Nanobody variants against a Flavobacteriaceae DUF4890 domain-containing protein

The target, a DUF4890 domain-containing protein: MKKIVLILLVVVSFSTTTYGQSKWHEKQNNYFVEQAGKEFGLKNDQKKELKEKRMEMIMSFVNSNKALKNGELTKEQQKEKRREASKKFNSYFSQLVGKPYAEVEPFLKRMRDEIKNLK

The starting nanobody: EVQLVESGGGLVKPGGSLRLSCAASGFTLSIYQMLWFRQAPGKEREFVSAIGEGQPPRYADSVKGRFTISRDNAKNSLYLQMNSLRAEDTAVYYCVTELSRGGKRVDYWGQGTLVTVSS

The site is mostly the target helix running from Lys87 to Leu96, the loop through Gly98, Lys99 and Pro100, and the start of the next helix at Tyr101. The nanobody's CDR1 meets Ser91, while CDR2 lies against Tyr92, Gln95 and Leu96 and reaches Glu49. CDR3 covers Lys87, Asn90 and the Tyr101 region. Framework aromatics rest on the loop, and framework charges pair with target Lys43 and Glu103.

Numbering is sequential along each chain rather than by an antibody scheme. Every structure and outcome here comes from computation, not measurement. Each candidate is made from, and compared with, the best design so far, the incumbent.

1. Arg105Tyr changes a CDR3 arginine that lies against target Lys87, Asn90 and Tyr101. Predicted affinity for the target worsens. The variant cannot be placed reliably, so I can only suggest that a rigid ring fits this spot less well than a flexible chain.

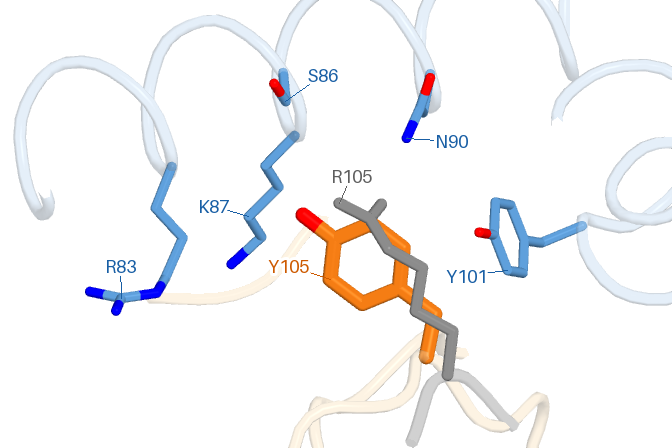
Arg105Tyr, with the old side chain in gray, the new one in orange, and target residues including Lys87, Asn90 and Tyr101 in blue. Each close-up shows one of several predicted models, with close polar atoms joined by dashes; the text goes by what most predictions agree on, which may be fewer bonds.

2. Asp107Ile replaces a CDR3 aspartate that touches target Pro100 and Tyr101 and hydrogen-bonds to the backbone of Tyr101 and Ala102. For this variant, computed affinity falls relative to the incumbent. No dependable pose emerges. A carboxylate suits the exposed amides at the start of a helix, and isoleucine probably covers them without offering a partner.

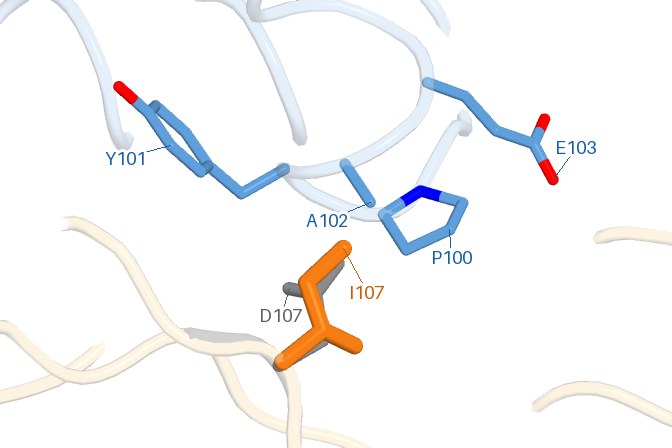
Asp107Ile laid onto the earlier design's pose, beside target Pro100, Tyr101, Ala102 and Glu103.

3. Asp107Ser puts a small hydroxyl side chain in place of the same aspartate, at the backbone of target Tyr101 and Ala102. Owing to this mutation, the modelled complex weakens. The pose is again uncertain, which suggests that the starting design leans on the aspartate's hydrogen bonds.

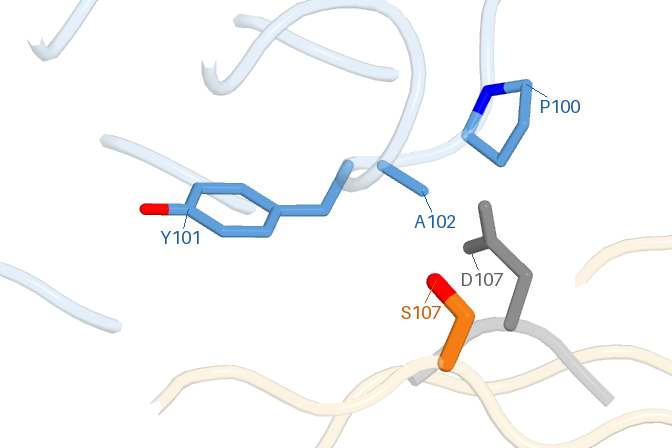
Asp107Ser with target Pro100, Tyr101 and Ala102.

4. Arg105Trp returns to the arginine beside target Lys87, Asn90 and Tyr101. The way I see it, this is a loss for predicted binding. There is no trustworthy geometry to inspect, but the agreement with tyrosine suggests that large aromatics are hard to accommodate here.

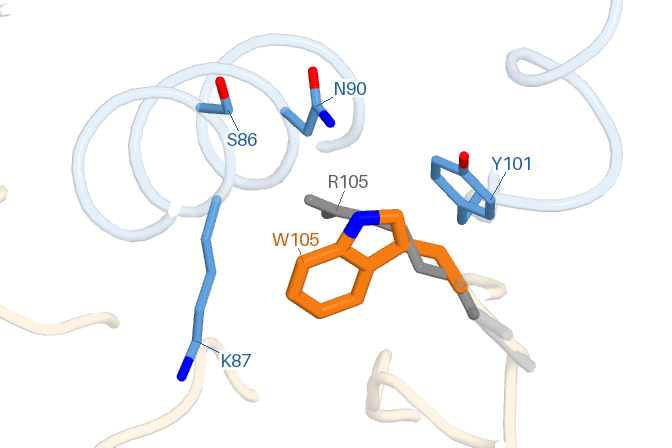
Arg105Trp with target Ser86, Lys87, Asn90 and Tyr101.

5. Gly52Ser adds a side chain to a CDR2 glycine that only grazes target Gln95. Expected affinity worsens. The model finds no convincing placement; possibly the loop needs glycine's backbone freedom, or has little spare room.

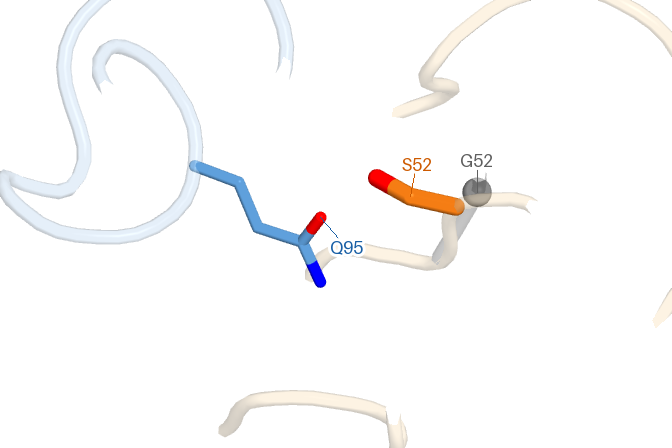
Gly52Ser laid onto the earlier design's pose, near target Gln95.

6. Gly52Arg puts a long, positive side chain on that glycine at the edge of target Gln95. Relative to the incumbent, predicted affinity falls. This pose is also unresolved. Since both a small and a large replacement do worse, I suspect the cost lies in losing glycine itself.

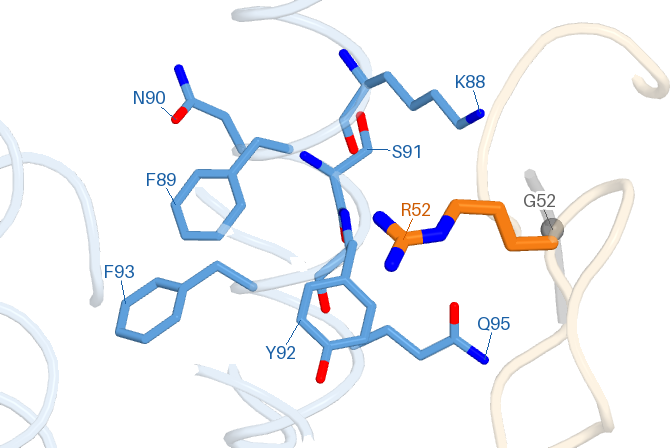
Gly52Arg laid onto the earlier design's pose, with target residues including Lys88, Ser91, Tyr92 and Gln95.

7. Pro57Ser alters a CDR2 proline that makes no consistent contact with the target. With this mutation the modelled complex stays about as strong as before, and the starting design remains the incumbent. Serine does not engage the target either, and the loop apparently manages without proline's rigidity.

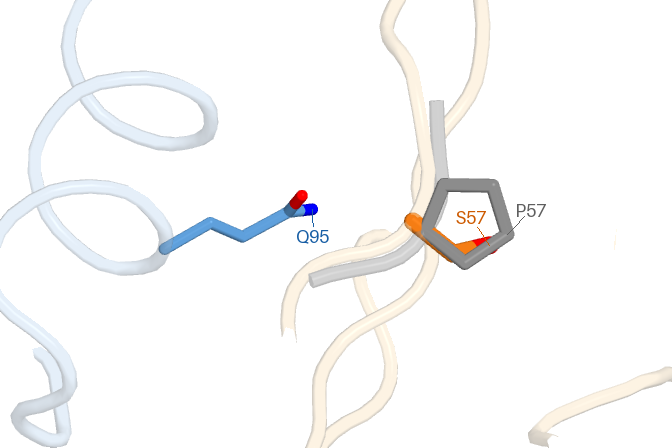
Pro57Ser with target Gln95.

8. Gln55Leu swaps a CDR2 glutamine resting on target Tyr92 for a hydrophobic residue of similar size. I read this as a gain for predicted binding, and the candidate becomes the incumbent. Leucine keeps the Tyr92 contact, while binder Glu53 gains a salt bridge to target Lys87 and a contact with Ser91. A nonpolar side chain probably suits the aromatic ring better and may help seat the loop.

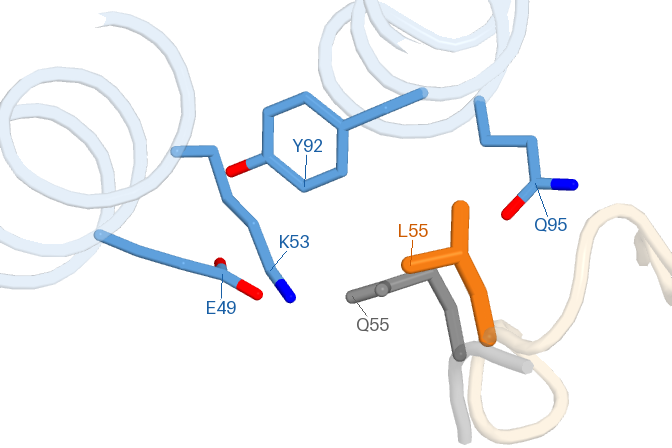
Gln55Leu with target Glu49, Lys53, Tyr92 and Gln95.

9. Arg105Leu is made on the Leu55 design, where the arginine leans on target Tyr101. Computed affinity is roughly maintained, and the incumbent stays. Leucine touches target Asn90, Ser91 and Tyr101, and binder Glu98 gains hydrogen bonds to target Ser94 and the Tyr101 backbone. However, binder Glu53 loses its hold on Lys87 and Ser91, and binder Lys104 approaches the like charge of target Lys109. The changes plausibly cancel.

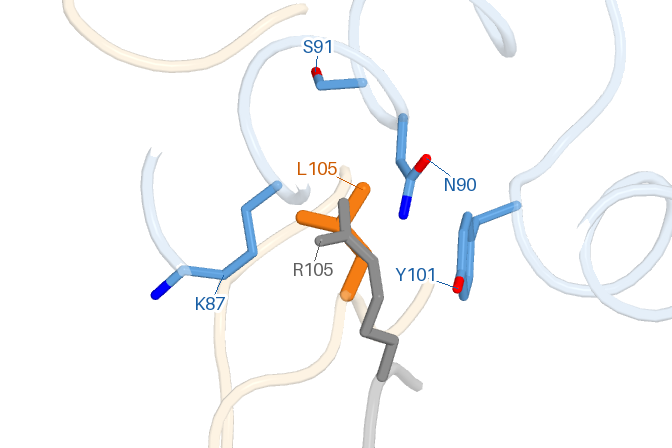
Arg105Leu with target Lys87, Asn90, Ser91 and Tyr101.

10. Arg105Ser shortens the same side chain beside target Tyr101. For this variant, predicted affinity falls. Serine still touches Tyr101, but binder Glu53 again lets go of target Lys87 and Ser91. Leucine offset that loss with new contacts, which serine seems too small to supply.

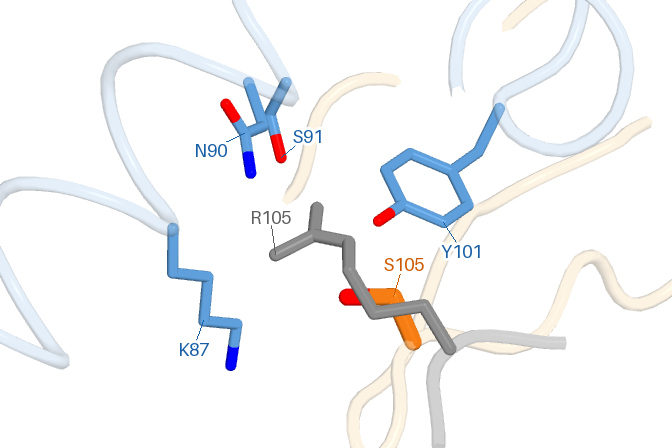
Arg105Ser with target Lys87, Asn90, Ser91 and Tyr101.

11. Arg58Met replaces a CDR2 arginine that forms a salt bridge with target Glu49 and lies along Gln95 and Leu96. Owing to the mutation, the modelled complex weakens greatly. No reliable pose remains. Methionine retains much of the arginine's length, so the missing charged tip is the likely cause.

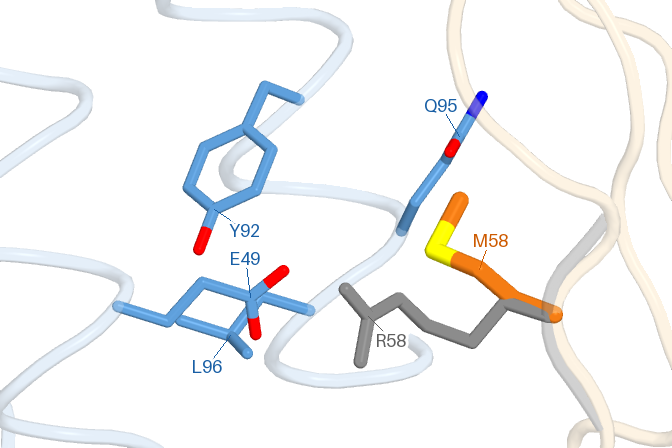
Arg58Met laid onto the earlier design's pose, with target Glu49, Tyr92, Gln95 and Leu96.

12. Ile31Glu introduces an acid in CDR1, where isoleucine just brushes target Lys87. As I see it, this is a gain for computed binding, and Glu31 joins Leu55 in the incumbent. The new hydrogen bond to Lys87 comes from the backbone of Glu31, so I would not credit charge pairing. A polar residue may simply sit more comfortably at this edge of the interface.

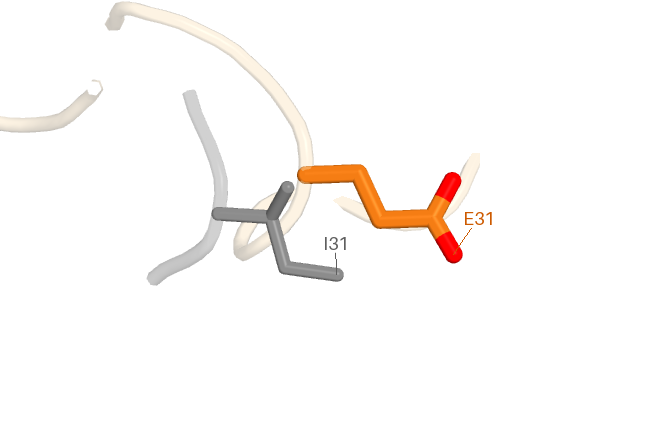
Ile31Glu, with no target residue close enough to be drawn.

13. Asp107Ser is now made on the design carrying Glu31 and Leu55, whose aspartate still touches target Pro100 and Tyr101 and bonds to the backbone of Tyr101 and Ala102. Predicted affinity is about maintained, and the aspartate is kept. Serine has no lasting target contact, and the binder's Glu31 hydrogen bond disappears, but binder Phe47 picks up target Gln95 and binder Arg105 bonds to target Ser91. This background seems able to compensate where the starting design could not.

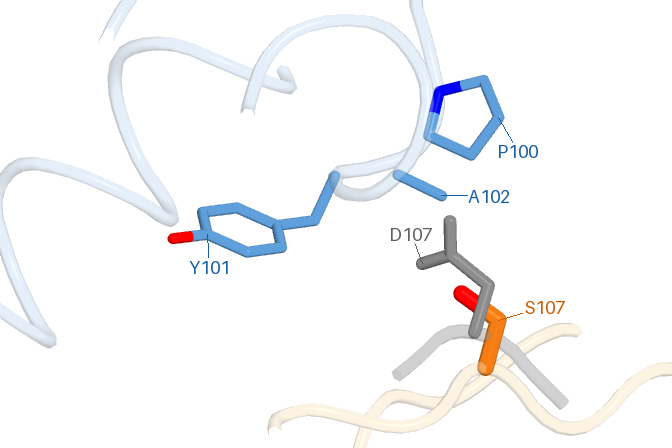
Asp107Ser beside target Pro100, Tyr101 and Ala102.

14. Arg58Glu reverses the charge of the residue that pairs with target Glu49 and contacts Gln95 and Leu96. Relative to the incumbent, expected affinity falls steeply. The variant has no well-defined placement, but an acid facing Glu49 would presumably turn attraction into repulsion.

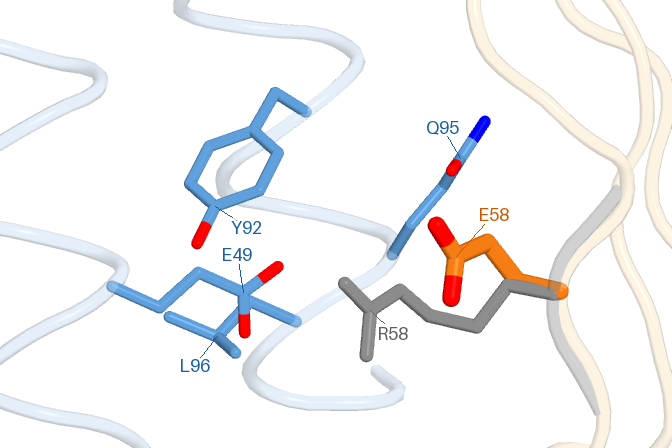
Arg58Glu laid onto the earlier design's pose, with target Glu49, Tyr92, Gln95 and Leu96.

15. Gly54Leu adds bulk to a CDR2 glycine in glancing contact with target Lys88. With this mutation, the computed complex weakens severely. Leucine does rest against Lys88, but binder Glu31 loses its hydrogen bond to target Lys87, binder Glu53 loses its packing there, and binder Gln33 loses a hydrogen bond to target Gln95. The added side chain probably shifts the loops, costing more than its own contact is worth.

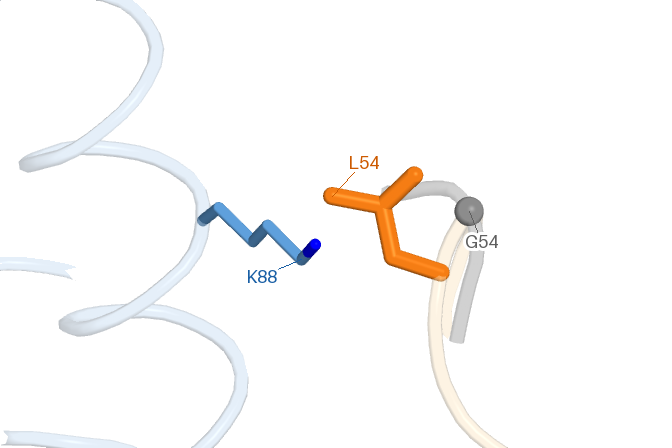
Gly54Leu with target Lys88.

16. Arg58Asn puts a short, neutral amide in place of the arginine that spans target Glu49, Gln95 and Leu96. To my eye, this is a large loss for predicted binding. Asparagine reaches only Gln95, and a new hydrogen bond from binder Gln33 to the backbone of target Ser91 does not make up the difference. Taken with methionine and glutamate, it points to a need for both reach and positive charge.

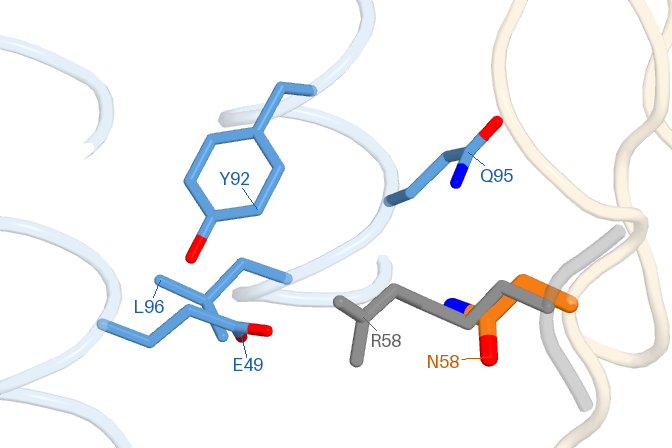
Arg58Asn with target Glu49, Tyr92, Gln95 and Leu96.

17. Glu98Asp removes a methylene from a CDR3 acid that sits against target Tyr101. Predicted affinity improves greatly, and this candidate becomes the incumbent. Aspartate keeps the Tyr101 contact, while binder Arg105 gains a hydrogen bond to target Ser91 and binder Leu55 loses contact with that serine. The shorter acid may let CDR3 settle better, though these modest changes do not explain the size of the gain.

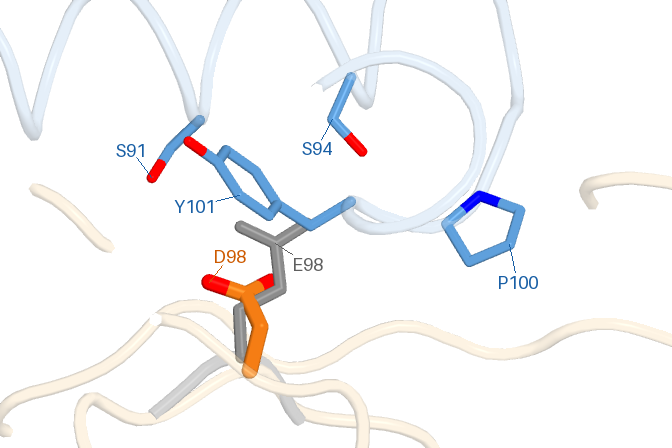
Glu98Asp with target Ser91, Ser94, Pro100 and Tyr101.

18. Glu31Lys reverses the charge of the CDR1 residue whose backbone bonds to target Lys87. For this variant, modelled affinity stays about level, and Glu31 is retained. Lysine only skims Lys87, and binder Leu55 loses contact with target Lys88. Neither the negative charge nor the backbone bond appears essential in this background.

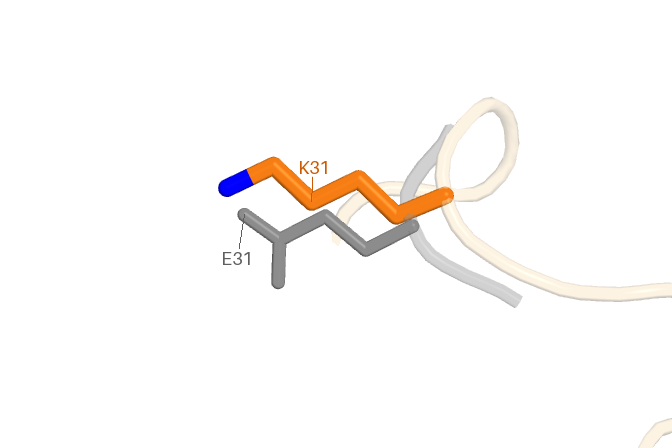
Glu31Lys, with no target residue near enough to be shown.

The best design overall carries Ile31Glu, Gln55Leu and Glu98Asp. It is predicted to bind far better than the start, and its interface is modelled with confidence.

Its sequence: EVQLVESGGGLVKPGGSLRLSCAASGFTLSEYQMLWFRQAPGKEREFVSAIGEGLPPRYADSVKGRFTISRDNAKNSLYLQMNSLRAEDTAVYYCVTDLSRGGKRVDYWGQGTLVTVSS

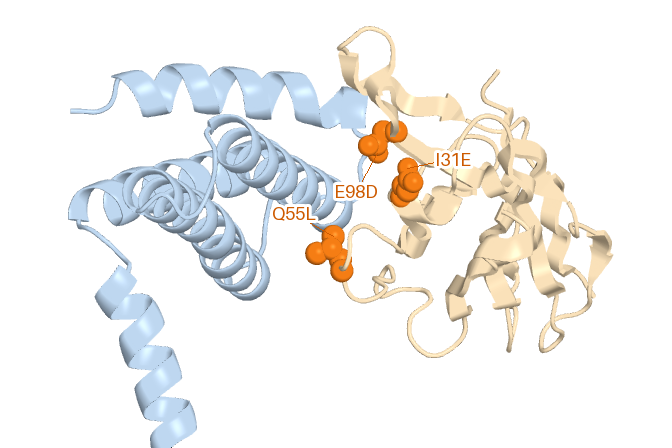
The whole final complex, with the target in pale blue, the binder in pale orange, and binder Glu31, Leu55 and Asp98 as orange spheres.

What the predictions favor most clearly is a long, positive side chain at binder position 58, where arginine pairs with target Glu49 and lies across Gln95 and Leu96. They also favor a hydrophobic leucine at 55 against target Tyr92, and the shorter acid, aspartate, at 98 beside target Tyr101. Position 31 does well with a polar residue of either charge. Binder Phe37, Phe47 and Trp109 cover the target loop from Gly98 to Pro100, and binder Gln33 and Glu53 hold the preceding helix, although no candidate tests them directly.

At binder position 105, arginine or leucine serves against target Tyr101, whereas large aromatics and serine do worse. Aspartate is the safest choice at 107, facing the backbone of target Tyr101 and Ala102; serine is tolerated only in an improved background. The predictions argue against isoleucine at 107, against adding side chains to the CDR2 glycines at 52 and 54, and most consistently against giving up the salt bridge to target Glu49.